Minibinder designs against a DUF4288 domain-containing protein from Actinomycetaceae

Target sequence, possibly a single domain of the protein: MSVYYVTFGVKYADEPHPVNEIITNRAVVAIEAPSEEFARRVAFHHFDQYWSQLLPEEEGRQYAAKWGCYTAAHVFGQSIVWAGDTDTMLNLISTTQTVPREGATS

Starting minibinder: SENAGYEGLKRMLLYIRRMQRARRRYERTGSPADRRIFDRNKRRYRRLYRRVDRLIGDDAILRYFLRRIRFRFDSAVEIMDAVKRRLAQ

The predicted pose of the binder on its target:
């Protein structure tokens, strides 16, 4: 598994992104994927044609540092986690807390 | 224990939510008070993170959640930094 970064370009400096308004020209999205080809399919799945570059981890970090970018989302497999979404995570943690683990008796 | 780990993780998320709310107000208002609220909750998160990191050890489920919470924290800080730069112009 490696990390890849999606960029969005100058078009979204002044125009709201069609997928999520948190995405601007200063946003990147991190994708965990086994290969660049898999990461590209994930990028297309979540953002359709509305993205600019797919960069390997080191190049993505350099791009983000150069342009002062923030990470708007992180993709874990097919699941996307948006930076601003804490309520869904709180619910997931609470649900997991109440379900006994297989073989656990605590 | 396990329940203490879950409670710590949930509290970390609540600090992040307060940071996000303070950042949204700061983005609208430019108020130094909202920057201070953001910074206070950032410090509270970092102190709690250290305790939770030790508490949960190598528990795979709790580690999975901590990683996703940490991502949200890092992003909240990055977004606030971007807002500060925009408002300073």
């Amino acid at each position: 598994m490696s990390v890849y970064y999606v960029t969005f370009g100058v078009k979204y400096a002044d125009e709201p992104h069609p997928v999520n308004e948190i995405i601007t020209n200063r946003a990147v999205v991190a994708i965990e994927a086994p290969s660049e080809e898999f990461a590209r399919r994930v990028a297309f799945h979540h953002f359709d044609q509305y993205w600019s570059q797919l960069l390997p981890e080191e190049e993505g970090r350099q791009y983000a540092a150069k342009w002062g970018c923030y990470t708007a989302a992180h993709v874990f497999g097919q699941s996307i986690v948006w930076a601003g979404d804490t309520d869904t995570m709180l619910n997931l943690i609470s649900t997991t807390q109440t379900v006994p683990r297989e073989g656990a008796t605590s | 224990s396990e329940n203490a780990g879950y409670e710590g993780l949930k509290r970390m998320l609540l600090y992040i939510r307060r940071m996000q709310r303070a950042r949204r107000r700061y983005e609208r208002t430019g108020s130094p008070a909202d920057r201070r609220i953001f910074d206070r909750n950032k410090r509270r998160y970092r102190r709690l993170y250290r305790r939770v990191d030790r508490l949960i050890g190598d528990d795979a489920i709790l580690r999975y959640f901590l990683r996703r919470i940490r991502f949200r924290f890092d992003s909240a800080v990055e977004i606030m930094d971007a807002v500060k730069r925009r408002l300073a112009q």

All structures and binding outcomes here were computed, and none was measured experimentally.

1. The first candidate put K10W and R24Y into the starting design, the initial incumbent. In binder helix 1, K10 had packed against target L90 and I93 and hydrogen-bonded to Q97, while R24 only grazed target G84. Predicted affinity decreased sharply, and no reliable pose emerged. Tryptophan may have fitted poorly where lysine supplied both a slender chain and a polar tip, but neither substitution was tested alone.

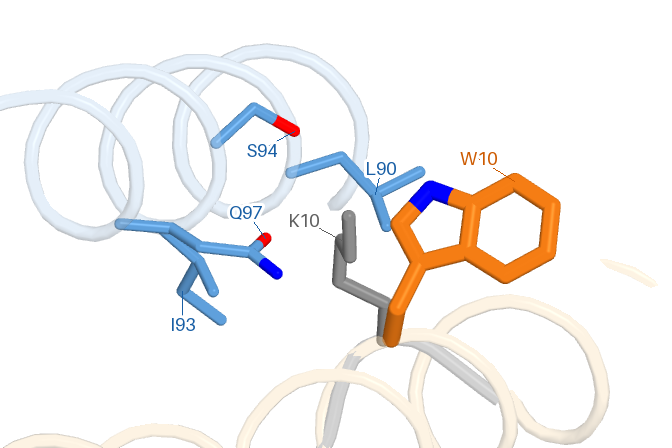
K10W overlaid on the earlier pose near target L90, I93 and Q97, with the old side chain gray, the new one orange and target residues blue. Dashes in these pictures mark polar contacts in a single prediction; the text follows the consensus of the predictions, so the two can differ.

2. K10R altered the same lysine, together with S75D in helix 3, where the serine had hydrogen-bonded to the backbone of target T71 and touched A83. Computed binding went down, and the binder's placement became uncertain. Arginine kept the charge, so its larger tip or the new carboxylate beside the target backbone could have been responsible.

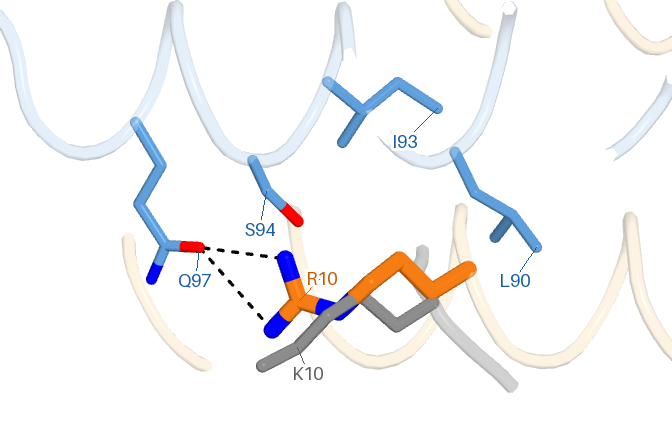
K10R with target L90, I93, S94 and Q97.

3. I16Q and R17T replaced neighbors in helix 1. I16 had brushed target T86, and R17 had formed a salt bridge with target D87. The modelled interface deteriorated, leaving no trustworthy pose. Short, neutral threonine could not have kept that bridge, a plausible cause, although I16Q may have contributed.

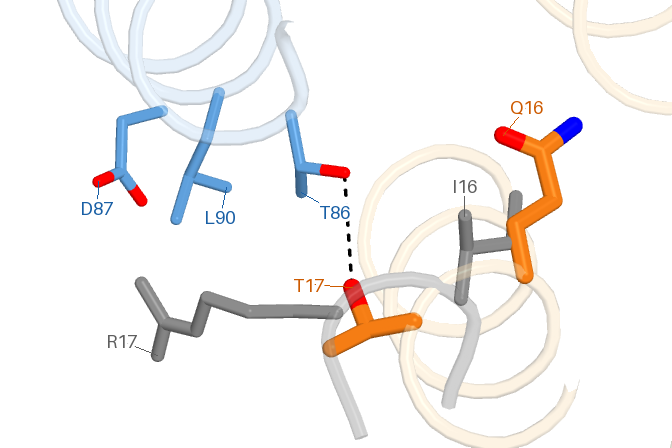
R17T and I16Q with target T86, D87 and L90.

4. F65K and R68L came together in helix 3. F65 had rested on target M89, L92, I93 and T96, and R68 on target F76 and M89. Predicted affinity was far lower, and the complex could not be modelled with confidence. Offering a charged lysine to a largely hydrophobic patch was probably costly, but its share could not be separated from that of R68L.

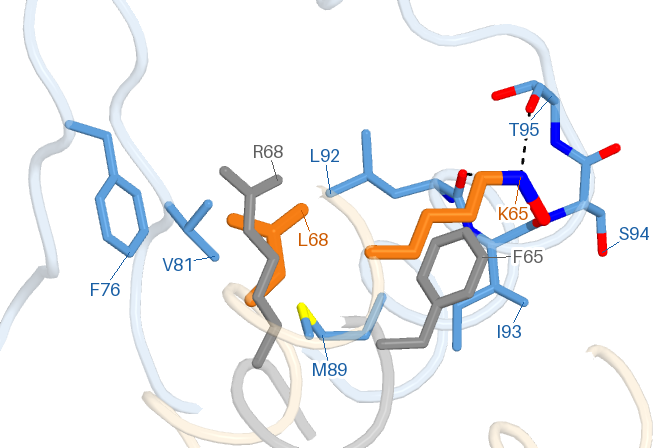
F65K and R68L with target F76, M89, L92 and I93.

5. S75V alone replaced the serine lying against target T71 and A83. Computed binding went down, with no dependable pose. Valine lacks the hydroxyl and branches close to the backbone, which suggested that the site preferred a small polar residue.

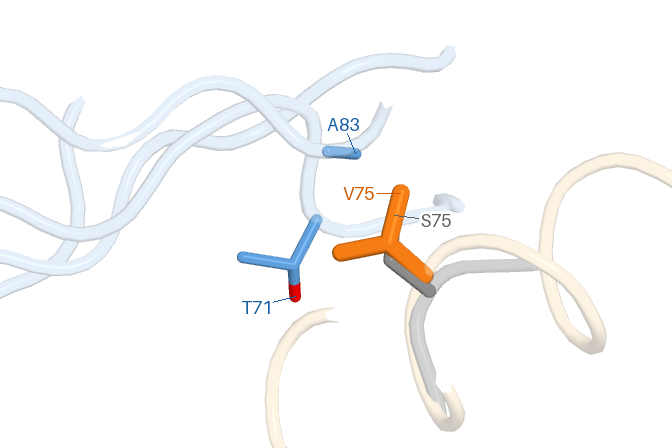
S75V overlaid on the earlier pose beside target T71 and A83.

6. Near the binder's N-terminus, E2I replaced a glutamate that had formed a salt bridge with target R101. Predicted affinity was essentially unchanged, and the incumbent stayed. I2 packed against R101 instead, so nonpolar contact apparently could stand in for the charge pair.

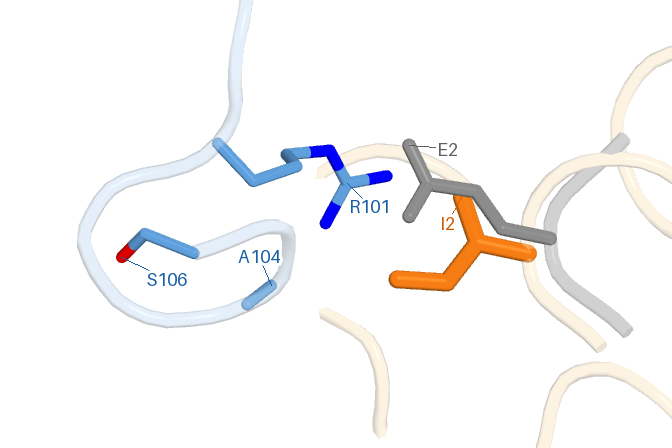
E2I with target R101, A104 and S106.

7. This candidate combined E7D in helix 1 with R67N in helix 3. E7 had hydrogen-bonded to target Q97, and R67 had paired with target E32. Computed binding held about level, and neither substitution was kept. D7 preserved the hydrogen bond, N67 found no stable partner, and binder I16 settled against target T86. The E32 bridge therefore seemed dispensable.

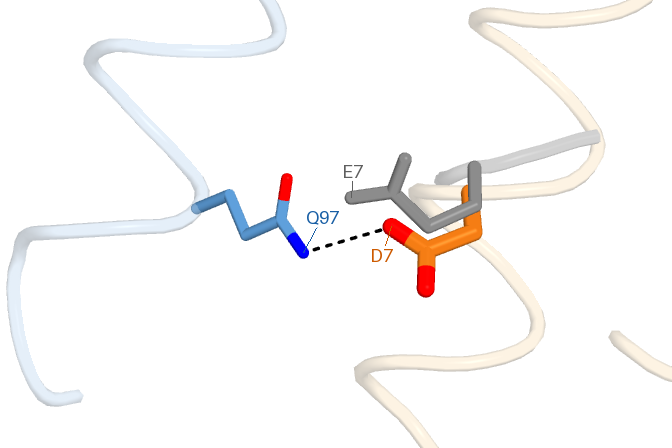
E7D with target Q97.

8. I79M changed a helix 3 residue that had packed against target I22 and Y70. The modelled interface was about as good as before, so the incumbent remained. M79 touched only Y70, while binder F71 lost target A83 and binder E78 lost Y70. These particular contacts apparently mattered little.

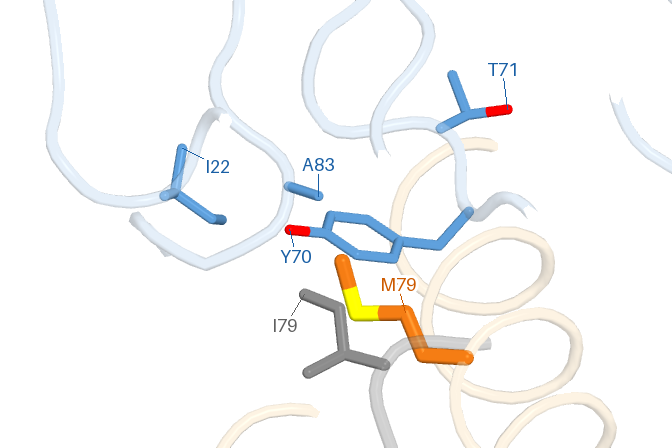
I79M with target I22, Y70, T71 and A83.

9. R72A shortened a helix 3 arginine that had hydrogen-bonded to the backbone of target D85 and lain against M89. Predicted affinity increased greatly, and this candidate became the incumbent. A72 only skimmed target A83, but helix 1 gained contacts: I16 with target T86, Q20 with the backbone of target G84, and R23 in a salt bridge with target E21. Binder R68 left target F76, and binder F71 left target A73 and A83. The long arginine had probably kept the helices from seating well, despite its own favorable-looking contacts.

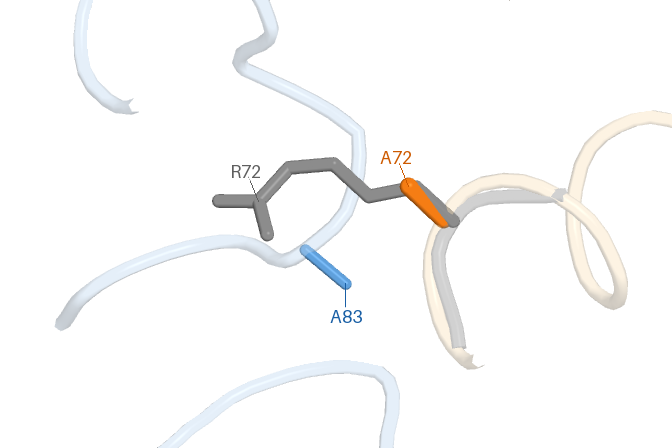
R72A near target A83, with the old binder overlaid on the new pose.

10. R68L was tested alone on the new incumbent, where the arginine packed against target H74 and M89. Computed binding went down steeply. L68 moved to target F76 and the pose shifted, with binder Y64 also reaching F76 and binder R67 pairing with target E32. The bonds from binder Q20 to target G84 and from binder R23 to target E21 disappeared. Arginine's reach and polar end likely helped hold the more favorable pose.

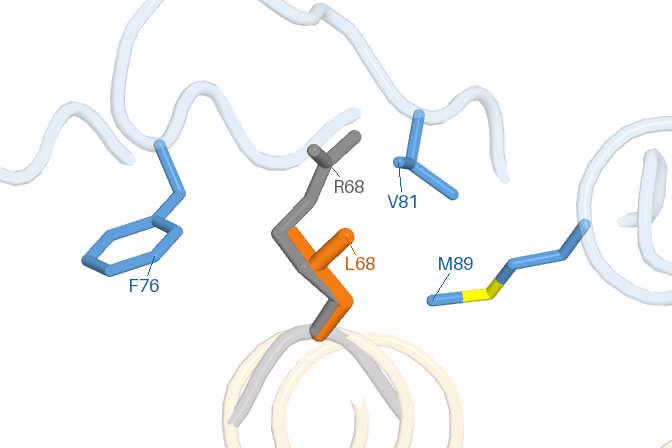
R68L near target F76, V81 and M89, with the old binder overlaid on the new pose.

11. F71N replaced the helix 3 ring that had contacted target Y70, T71 and H74. The modelled interface deteriorated badly. N71 retained only H74, binder E78 lost its packing on target R26, and binder R85 lost its hydrogen bond to the backbone of target A13. The neutral amide seemingly gave up the ring's packing without supplying enough in return.

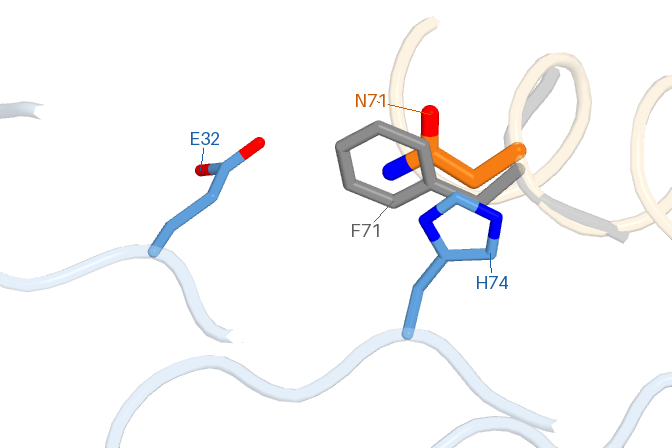
F71N near target E32 and H74, with the old binder overlaid on the new pose.

12. Y6P and R85E lay at opposite ends of the binder. Y6 had packed against target I93, T96 and Q97 and hydrogen-bonded to R101. R85 had bonded to the backbone of target A13 and formed a salt bridge with D14. Predicted affinity was much lower, and no convincing pose was found. Either could have sufficed, since proline removes the ring and disrupts helices, while glutamate would repel D14.

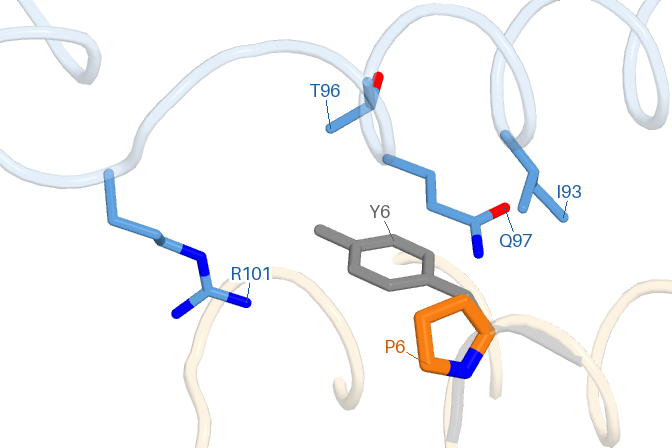
Y6P overlaid on the earlier pose near target I93, T96, Q97 and R101.

13. E2A removed the glutamate paired with target R101, and S75Q enlarged the serine, which now nestled against target I22 and Y70. Computed binding went down markedly, and the pose was left in doubt. Because position 2 had tolerated isoleucine and S75V had been costly by itself, crowding at position 75 seemed the likelier cause, though this was not isolated.

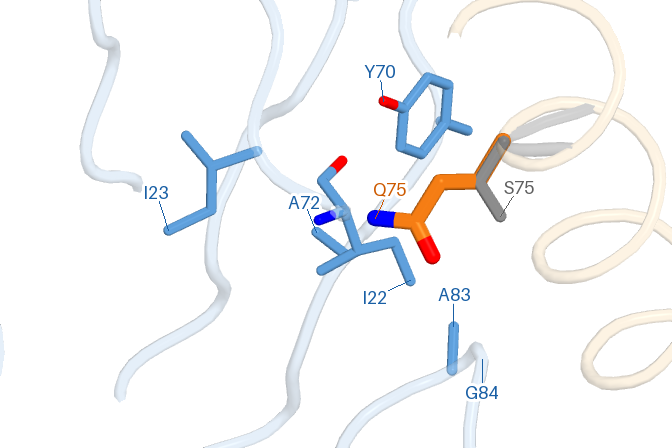
S75Q overlaid on the earlier pose near target I22, Y70, A83 and G84.

14. F65L put a smaller hydrophobic residue in place of the ring covering target M89, L92, I93 and T96. Predicted affinity decreased substantially. L65 lost M89, and the binder shifted: Y64 and R68 met target F76, and R67 paired with target E32. In helix 1, N3 lost target Q97, Y6 lost target I93 and Q20 lost target G84. Hydrophobicity alone was evidently insufficient, and the ring's breadth probably anchored the pose.

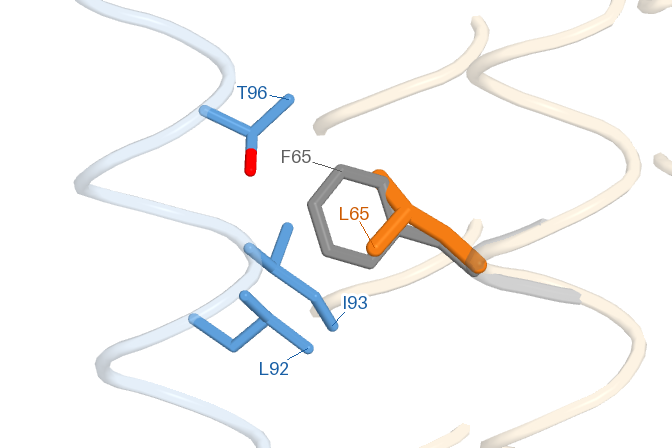
F65L near target L92, I93 and T96, with the old binder overlaid on the new pose.

15. F71D and E78A were combined in helix 3. F71 had touched target Y70, T71 and H74, while E78 had packed against target Y70 and R26 and formed a salt bridge with the latter. The modelled interface improved, and the candidate became the incumbent. D71 packed against target T71 and hydrogen-bonded to its backbone, A78 kept contact with Y70, and binder R68 gained a hydrogen bond to target H74. Unlike asparagine, the charged aspartate may have oriented R68, one helical turn away, but the gain could be credited only to the pair.

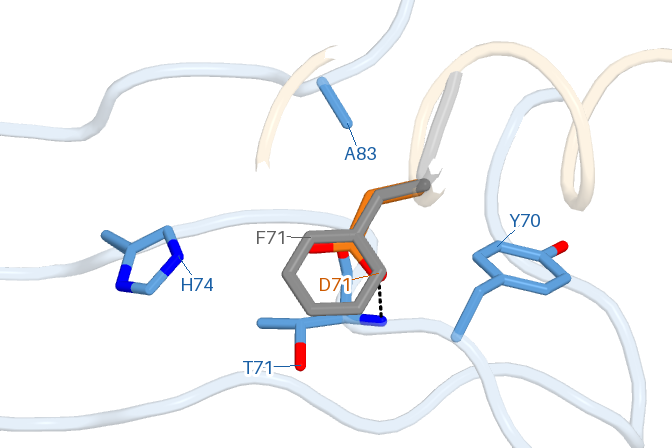
F71D with target Y70, T71, H74 and A83.

16. Y6E exchanged the tyrosine contacting target I93, T96, Q97 and R101 for an acid. Predicted affinity was lower. E6 still touched I93 and Q97 but formed no salt bridge with R101. Binder E2 also lost R101 and binder N3 lost Q97, although K10 gained a hydrogen bond to target S94. The ring had probably steadied the start of helix 1.

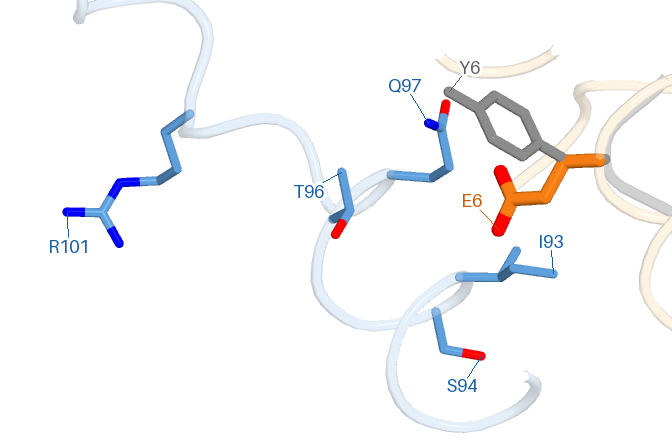
Y6E with target I93, T96, Q97 and R101.

17. D74E lengthened a helix 3 acid resting on target Y70, and Q89W replaced the binder's last residue, which had scarcely met target D14. Computed binding barely moved, and the incumbent stood. E74 kept Y70 and reached target R26 in a salt bridge, while W89 had no lasting contact. Binder D71, I79 and R86 picked up target Y70, E21 and D14, respectively. The contacts did not explain why these additions brought no gain.

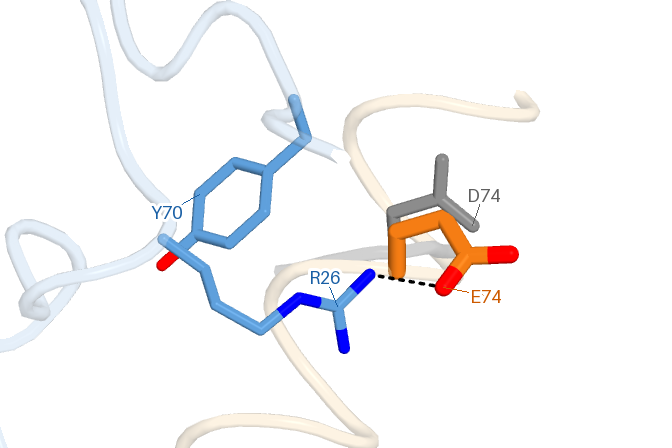
D74E with target R26 and Y70.

18. E2D shortened the glutamate that packed and paired with target R101, and D71N neutralized the aspartate bonded to the backbone of target T71. Predicted affinity decreased. D2 kept the salt bridge without the packing, N71 kept its T71 contacts, and binder R86 gained a backbone bond to target D14, but binder R68 lost its hydrogen bond to target H74. This fitted the idea that the charge on D71 positioned R68, though E2D may have shared the blame.

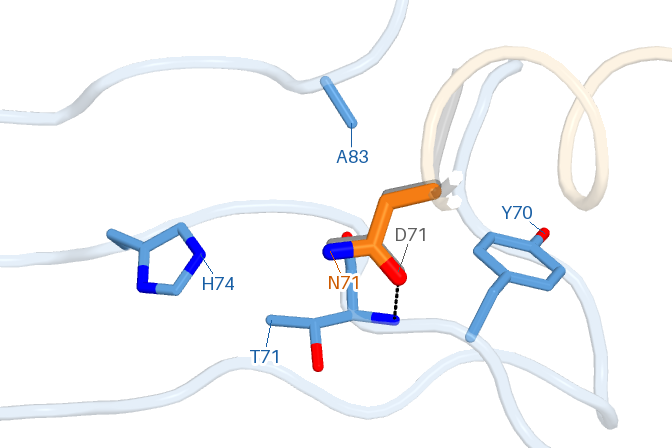
D71N with target Y70, T71, H74 and A83.

The best design overall was candidate 15, carrying F71D, R72A and E78A. Its predicted affinity was far higher than that of the starting design, and its interface was modelled with confidence.

Final sequence: SENAGYEGLKRMLLYIRRMQRARRRYERTGSPADRRIFDRNKRRYRRLYRRVDRLIGDDAILRYFLRRIRDAFDSAVAIMDAVKRRLAQ

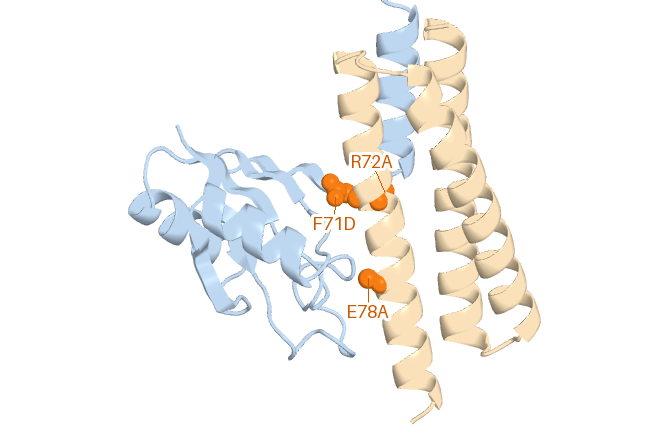
The final complex, with the target pale blue, the binder pale orange and side chains that differ from the start as orange spheres.

The predictions favored a binder that covered the target's helical surface around M89, L92, I93 and T96 with aromatic side chains, F65 and Y6, each supported by a single substitution. Along the same surface, binder L13 packed on target L90, binder K10 reached target Q97, and binder R17 paired with target D87, although none of these was tested alone. Near the target's strand and loops, the favored arrangement was a long, polar R68 against target H74, a small residue at binder position 72, and serine at 75. Aspartate at binder position 71, facing the backbone of target T71, did well in combination with alanine at 78. Binder Q20, R23 and R85 added polar contacts with target G84, E21 and D14, respectively.

The predictions disfavored leucine at binder positions 65 and 68, glutamate at 6, asparagine at 71, arginine at 72 and anything tried that was larger than serine at 75. Binder positions 2, 7, 67, 74, 79 and 89 tolerated some change. Salt bridges to target E32 and R26 appeared optional, and the largest predicted gain came from trimming a side chain, which seemingly let the rest of the binder fit.